# Exploring replacements in a minibinder against proteasome assembly chaperone 2

The target is proteasome assembly chaperone 2 from Euphyllophyta.

Target sequence: MEITLEEEGRSLSADCSTLLLPGLSIGNVGQLAIDLLISSTGARRIGYLDEPSVLPCVGNDAYGPAPEGDLALPLEAYESPSYALSLFQQRSPVIKGMMIEFAKNLAHFASSIGKKHVVILSSLDSGRRKTIDASSNIQIYYISSASDDGTDNDCEKLGWKRLEEYDPSQRRWKYLNYLAEGNPIQEDVFTYDDELVDDDYFPGLPFAALFSCCKAKGMRVTCLLGYCSEGDNISDSFQLAEAACRLLGLSPDKFCGNGHGGWILPLSWRTVYGPPPDMSLF

Starting binder sequence: MSLLDNVRVLLLIDKKTGDIEPYFPDNDNPKESYKELKKLVFEANESGEYAVVTVSEDELKEVIKNADEEQKEKLQEVLDKLKEYKEEVEN

Modelled complex:
């Protein structure tokens, strides 16, 4: 994974040691939350990441007027120096069978450019939720590298619950960690007879590969997770972006947005993912 | 909403003739593919003779529905390629 900068002679900011990125999942909630944070923090695209495991073309510019905006690229790098943030936006899915390679390449790159804290924003299928009785006030689940069991006291103080399905002693999580450490795929170890149990859902999601690979590189890693259903996920995305701000000590009221509690809504939100094409061209 | 709904095709449209040329990414050489697509967008914007747009599968189906017979056949080939391309991605 290599960066191509938008301007020759520019460099990555050493002050942006926190990296925010999405784990692609149901409802595109992580992607929408990252776009909301990009818009609201005044982040600028500094370049794009050359990554063979990600599909290379996605859409029109999420922040410019169509049709003559710049091209939205599969994996984009943004910086907001005022908030000491780096943000990666993933607009395109990973090529089939390459999730671990993607996550290893991303973790290696993030480590090599001096990132100290990686925050992964993702979503979980509400149909996979074990109990509904916890629906009262718990909207955000997490896992953290702060302890071996994924517990983080700072996250607990924020009112979030550790994802109970995170179990590093469980066979699928152990194998993920084994791969994340740079070990070769062992096709006969986790063969297909154990498929379709609920415990395999969570370690099979992109956030899990990203968490395991970034942790293996020795970075502080926090996943923030929201349960959602497929549909209009704008509210879910606000909650996830707000959670990221609370974790990082950012105040949304200090963003310069009108009528949205300081938030600046990105143009991409009008169509969930980028502006629609001008159909009059056809 | 599927992650595959993010997969799009880039269309170059001649503003005078209405001719449509599709551009599919090259998975074997993504760095060169990004450069070519950015160059294509830049050149189209500079000339003012072409429009550049990306479309999803559902948007392309709507374009096909309203196109004339010559364009329908060409756009159907594009739709078929887009569907094949979406089979190569991980959810």

All structures and outcomes here are a model's predictions, plausible but unchecked by experiment.

## Step 1: Ile13→Ser

Binder Ile13, on the first strand, rests against target Leu281 and Phe282. Replacing it with serine is predicted to be deleterious, and the starting design remains the current lead. The model cannot place this variant reliably. A small polar side chain probably makes a poor partner for the target's hydrophobic tail.

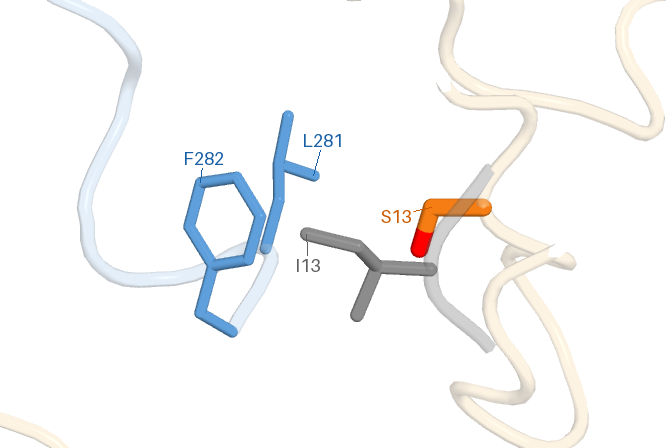
Binder Ile13→Ser, with the old side chain in gray, the new one in orange and target Leu281 and Phe282 in blue. Each close-up shows one of several predicted models, with close polar atoms joined by dashes; only those that persist from model to model count as bonds in the text.

## Step 2: Pro25→Tyr and Ser33→Ile

Binder Pro25 sits in a loop against target Pro56 and Cys57, while binder Ser33, in the first helix, has no consistent target contact. The pair is computed to be unfavorable and is dropped. No dependable binding arrangement emerges. Losing proline's compact, rigid ring may disturb the loop, though the isoleucine could also contribute.

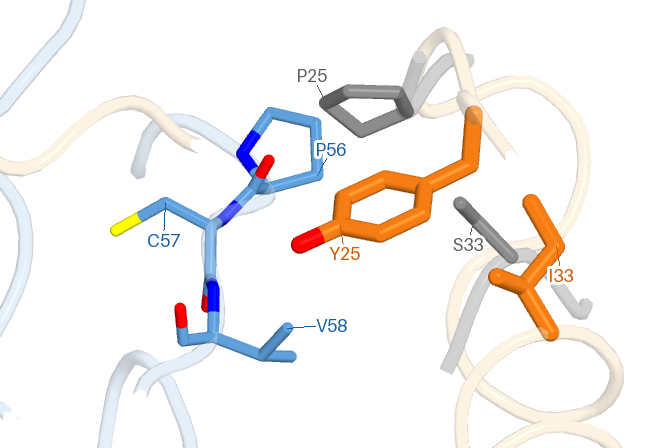
Binder Pro25→Tyr and Ser33→Ile, shown with target Pro56, Cys57 and Val58.

## Step 3: Thr54→Gly and Glu88→Lys

On the binder's third strand, Thr54 touches target Gly59 and hydrogen bonds to the backbone of target Asn60. Binder Glu88, in the third helix, shares a backbone-to-backbone hydrogen bond with target Lys96. Together the replacements are predicted to be neutral, so the current lead stays.

Gly54 only grazes its former partners, but binder Leu10 and Leu37 gain contact with target Val58, which may compensate. Lys88 keeps the backbone bond, which evidently does not need a glutamate side chain.

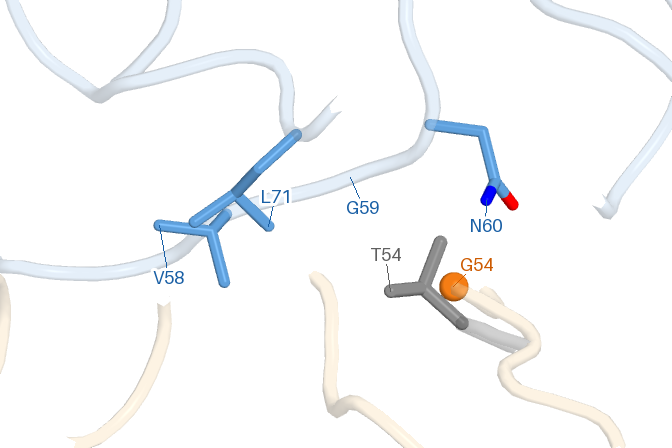
Binder Thr54→Gly near target Val58, Gly59 and Asn60.

## Step 4: Arg8→Leu and Val63→Met

Binder Arg8, in a loop, lightly brushes target Cys57, Val58, Gly59 and Tyr273. Val63, in the binder's second helix, meets target Phe282. This combination is computed to be unfavorable and is not kept. Its placement on the target is uncertain, so contacts cannot show whether the lost charge or the longer methionine is responsible.

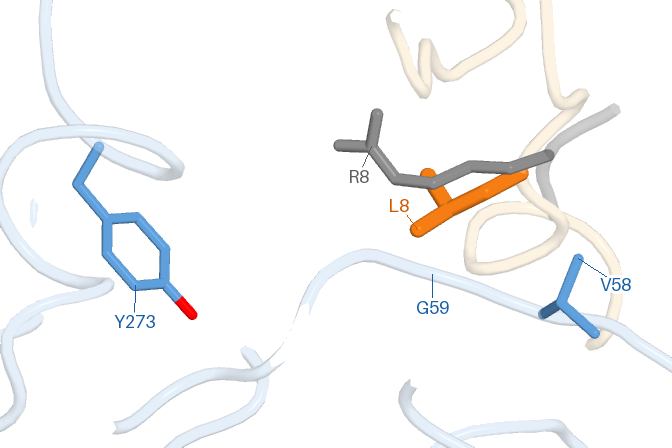
Binder Arg8→Leu with target Val58, Gly59 and Tyr273.

## Step 5: Asn45→Tyr

Asn45, in the binder's first helix, makes no lasting contact with the target. Tyrosine here is predicted to be beneficial, and the variant becomes the current lead.

Tyr45 lies against target Pro67 and Gly69. The larger side chain probably spans a gap that asparagine cannot, and proline rings and the exposed backbone of glycine both suit a flat aromatic face. Along the same helix, Tyr34 gains contact with target Val58 and Lys38 with target Leu71. Binder Asn6 trades its contact with target Tyr273 for a hydrogen bond to target Gln31.

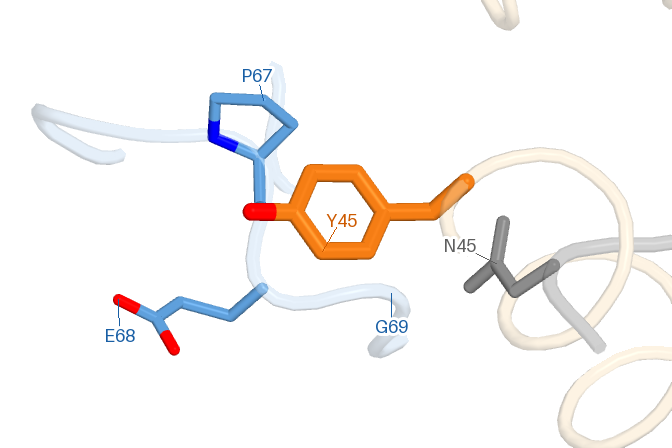
Binder Asn45→Tyr beside target Pro67, Glu68 and Gly69.

## Step 6: Glu59→Asp and Glu88→Gly

Binder Glu59, in the second helix, leans on target Pro277, and binder Glu88 makes its backbone bond with target Lys96. Shortening both is predicted to be strongly deleterious, leaving the current lead in place.

The model finds no trustworthy docking position. Aspartate may be too short to reach the proline, and glycine may loosen the helix that presents the backbone bond. The two effects cannot be separated.

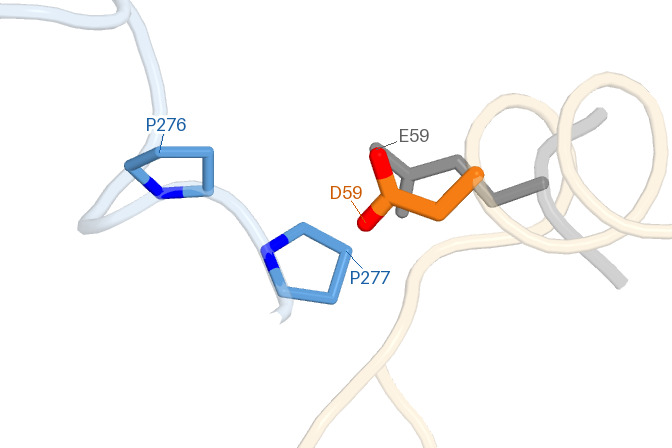
Binder Glu59→Asp with target Pro276 and Pro277.

## Step 7: Arg8→Lys and Leu10→Val

In the current lead, binder Arg8 skims target Cys57 and Val58, and Leu10, on the binder's first strand, touches target Gly59. The pair is computed to be highly unfavorable and is set aside.

The resulting complex is too uncertain to read. Both replacements are conservative, but valine has less reach than leucine, and lysine offers fewer hydrogen bonds than arginine. Either difference could matter.

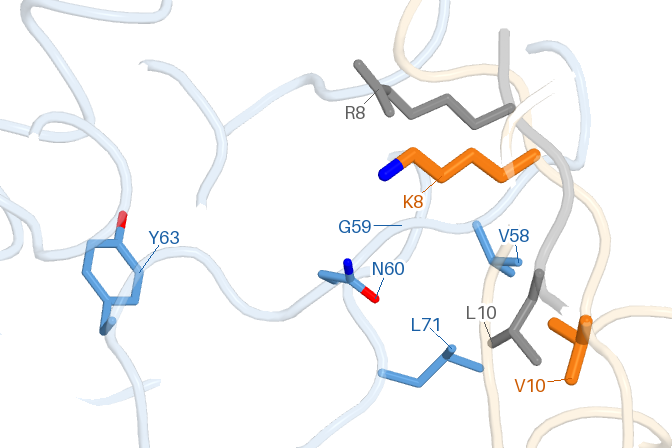
Binder Arg8→Lys and Leu10→Val near target Val58, Gly59 and Asn60.

## Step 8: Asn6→Lys

Binder Asn6, in the N-terminal loop, hydrogen bonds to target Gln31. On its own, this replacement is predicted to be severely deleterious, and asparagine stays. The variant has no well-defined position on the target. A plausible reading is that the site suits a short, neutral amide and cannot accommodate a long, charged side chain.

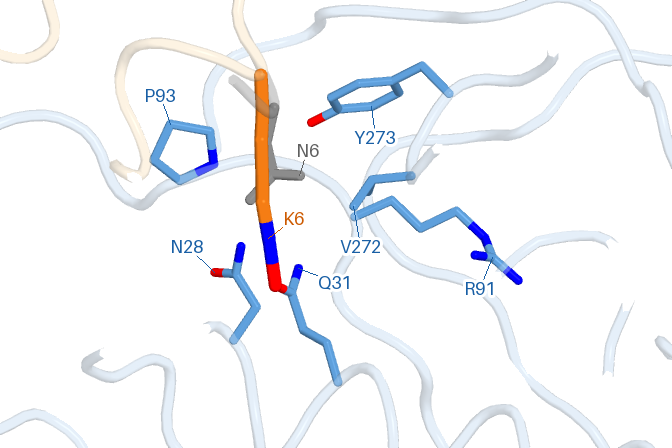
Binder Asn6→Lys among target Asn28, Gln31, Arg91, Pro93, Val272 and Tyr273.

## Step 9: Asn27→Met and Phe42→Lys

Binder Asn27, in a loop, only just reaches target Pro56. Phe42, in the binder's first helix, has similarly faint contact with target Glu68 and Gly69. Changing both is computed to be strongly favorable, and they join Tyr45 in the current lead.

Met27 settles against target Leu55 and Pro56, where a flexible hydrophobic chain should fit better than an amide. Lys42 hydrogen bonds to the backbone of target Glu68 and touches Gly69 beside it, and its positive charge may suit this acidic loop. Binder Pro30 and Tyr45 also gain contacts, while binder Val41 loses some. Either replacement, or both, could account for the gain.

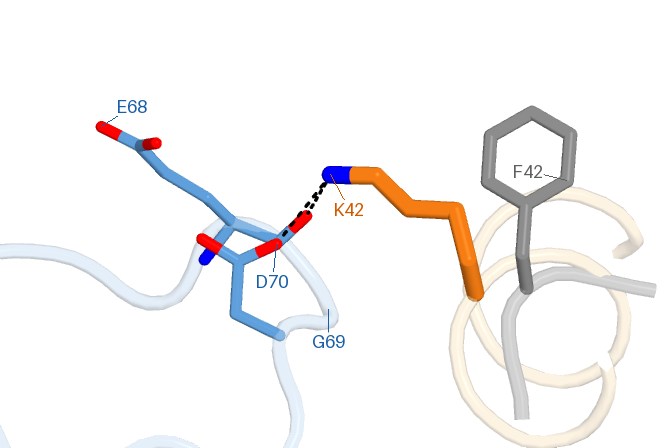
Binder Phe42→Lys beside target Glu68, Gly69 and Asp70.

## Step 10: Val7→Trp and Val89→Leu

Binder Val7, in the N-terminal loop, and Val89, in its third helix, both press against target Leu55 and Pro93. Enlarging them is predicted to be very deleterious, so both valines stay.

Each new side chain keeps target Leu55 but loses Pro93, and binder Tyr85 also comes away from Leu55. The extra bulk probably prevents this hydrophobic cluster from fitting closely, although neither replacement is tested alone.

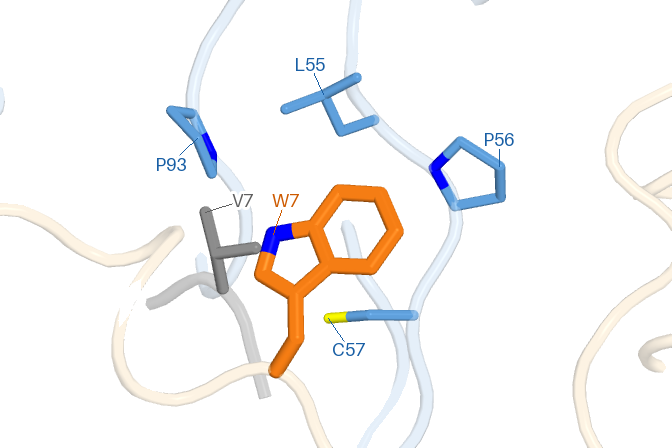
Binder Val7→Trp with target Leu55, Pro56, Cys57 and Pro93.

## Step 11: Pro25→Phe

The binder's loop residue Pro25 now touches target Pro56 and Val58. Phenylalanine is computed to be markedly unfavorable and is not carried forward.

Phe25 retains only target Pro56. Despite some gains elsewhere, binder Asn6, Leu10 and Lys38 each lose a contact. This single replacement supports the suspicion from step 2 that proline's small size or backbone constraint matters here.

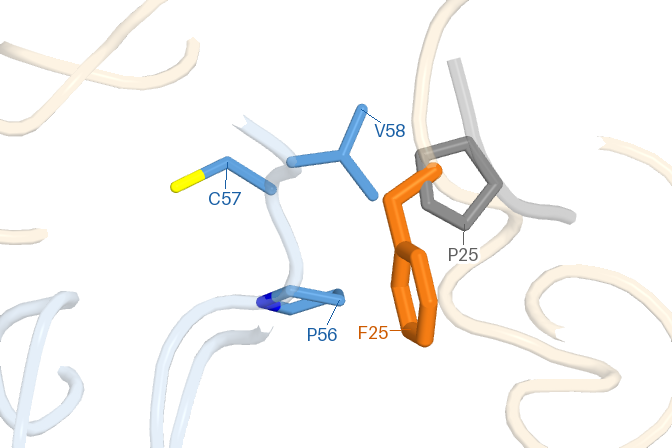
Binder Pro25→Phe next to target Pro56, Cys57 and Val58.

## Step 12: Ile13→Tyr and Val89→Met

Binder Ile13 contacts target Phe282, and binder Val89 bridges target Leu55 and Pro93. The two replacements are predicted to be strongly deleterious, and the current lead is unchanged.

Tyr13 loses target Phe282 and merely brushes Leu281, while Met89 keeps target Leu55 without Pro93. Both sites appear to prefer compact, branched hydrophobic residues, in line with steps 1 and 10, but the share of each is unknown.

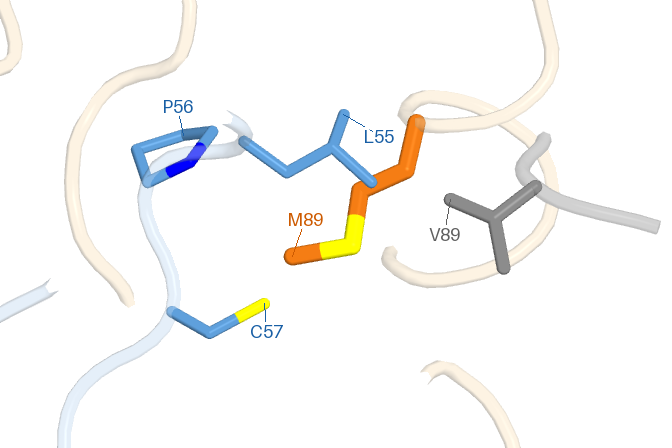
Binder Val89→Met with target Leu55, Pro56 and Cys57, the old binder superimposed on the new pose.

## Step 13: Pro25→Phe and Leu37→Tyr

Binder Pro25 rests on target Pro56 and Val58, and Leu37, in the binder's first helix, makes glancing contact with target Val58 and Leu71. Computed to be highly unfavorable, the pair is discarded.

Local contacts do not explain this: Phe25 keeps both partners and Tyr37 engages its two more fully. The cost may lie elsewhere, since binder Val7 loses target Pro93 and binder Leu10 loses target Val58 and Gly59.

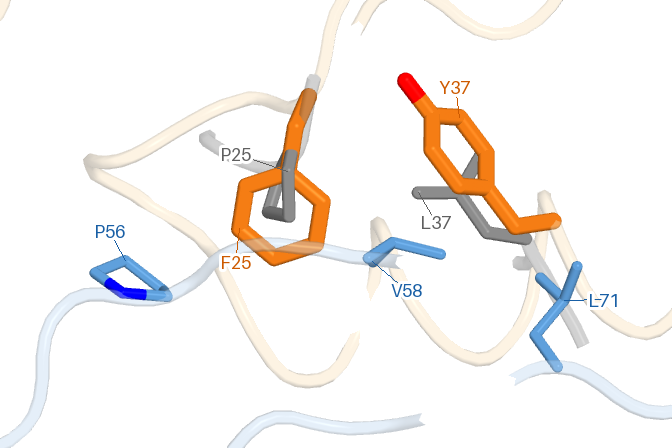
Binder Pro25→Phe and Leu37→Tyr with target Pro56, Val58 and Leu71.

## Step 14: Val89→Lys

This step changes only binder Val89, which sits against target Leu55 and Pro93. Lysine is predicted to be severely deleterious, so valine remains.

Lys89 touches target Leu55 and Ile95 but misses Pro93, and binder Val7 loses target Leu55. Leucine, methionine and lysine all give up the same proline contact, which suggests that shape matters here beyond any penalty for charge.

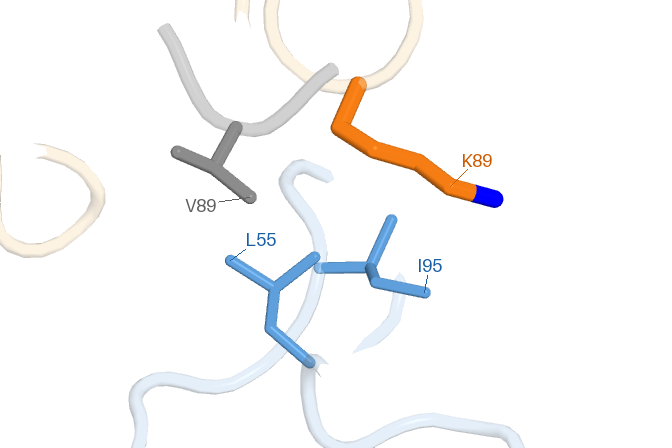
Binder Val89→Lys with target Leu55 and Ile95, the old binder overlaid on the new pose.

## Step 15: Pro25→Tyr and Glu62→Ile

Binder Pro25 contacts target Pro56 and Val58, while Glu62, in the binder's second helix, lies against target Met279. This variant is computed to be very unfavorable and does not displace the current lead.

Ile62 keeps the methionine contact, and Tyr25 exchanges target Val58 for Cys57. Binder Asn6, Leu10 and Tyr45 each lose a partner. The aromatic ring at position 25 is the likelier cause given step 11, though Ile62 is not cleared.

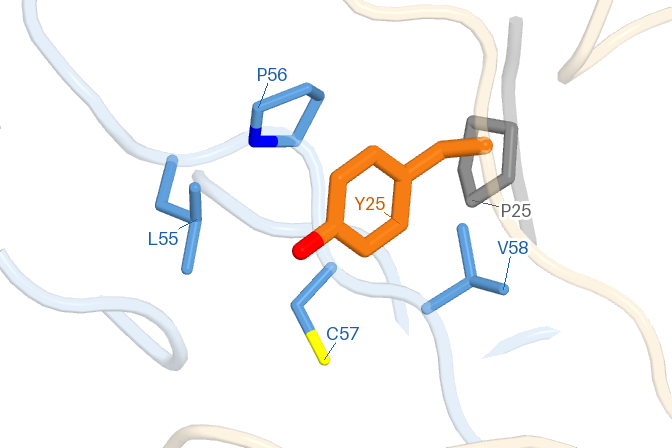
Binder Pro25→Tyr alongside target Leu55, Pro56, Cys57 and Val58.

## Step 16: Thr54→Ser and Glu88→Trp

Binder Thr54 touches target Gly59 and hydrogen bonds to both the backbone and side chain of target Asn60. Binder Glu88 has its backbone bond to target Lys96. The pair is predicted to be beneficial, and both replacements enter the current lead.

Ser54 nestles against target Gly59 and Asn60 without threonine's hydrogen bonds, while the backbone of binder Val52 gains one to Asn60. The smaller side chain may let the strand settle differently. Trp88 keeps the backbone bond and shows no new target contact, so its contribution is unresolved.

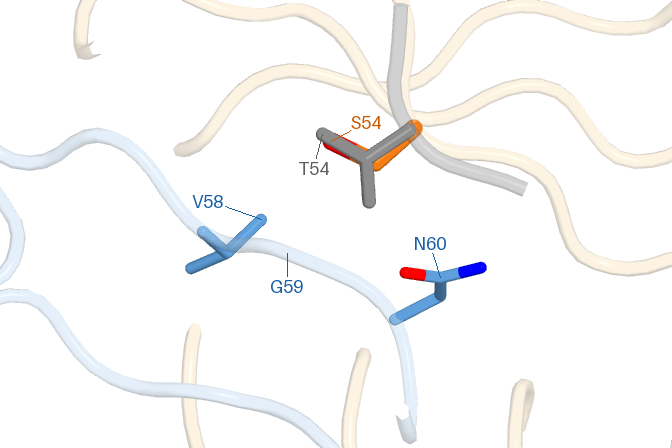
Binder Thr54→Ser near target Val58, Gly59 and Asn60.

## The best design

The lead after step 16 is the best overall, carrying Asn27→Met, Phe42→Lys, Asn45→Tyr, Thr54→Ser and Glu88→Trp. Relative to the start, this set is computed to be strongly favorable, and the interface is modelled with confidence.

Final binder sequence: MSLLDNVRVLLLIDKKTGDIEPYFPDMDNPKESYKELKKLVKEAYESGEYAVVSVSEDELKEVIKNADEEQKEKLQEVLDKLKEYKEWVEN

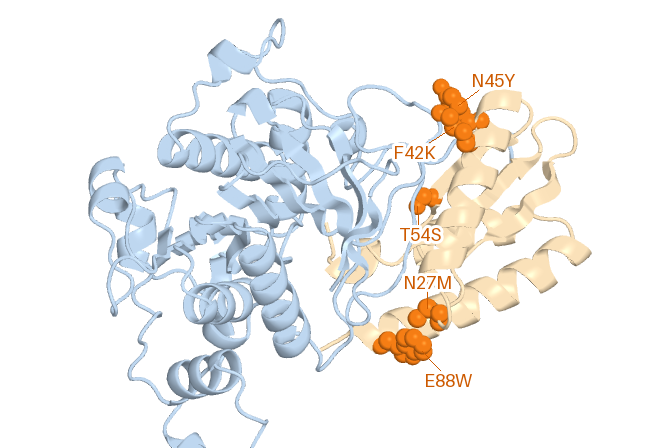
The whole final complex, with the target in pale blue, the binder in pale orange and side chains that differ from the start as orange spheres.

## What this target wants from a binder

The predictions favor close hydrophobic packing along target Leu55 to Gly59. Valines at binder positions 7 and 89 fit target Leu55 and Pro93, while binder Leu10, Pro25, Met27 and Tyr34 cover the rest of that stretch. At the target's tail, binder Ile13, Ile20 and Val63 supply branched aliphatic side chains for Phe282.

At the target loop from Pro67 to Gly69, the model favors tyrosine at binder position 45, the only gain traced to a single replacement. Binder Lys42 hydrogen bonds to the same loop and is favored together with Met27. Small polar residues suit binder positions 6 and 54, near target Asn28 and Asn60 respectively. Binder position 88 meets target Lys96 through its backbone and keeps that bond as glutamate, lysine or tryptophan.

The predictions argue against aromatics at binder position 25, longer side chains at 89, lysine at 6 and serine at 13. Tryptophan at 7, tyrosine at 13, glycine at 88, replacing Arg8 and shortening Leu10 or Glu59 are also suspect, though only from paired replacements. Added bulk is best tried where it can reach unused target surface without displacing existing contacts.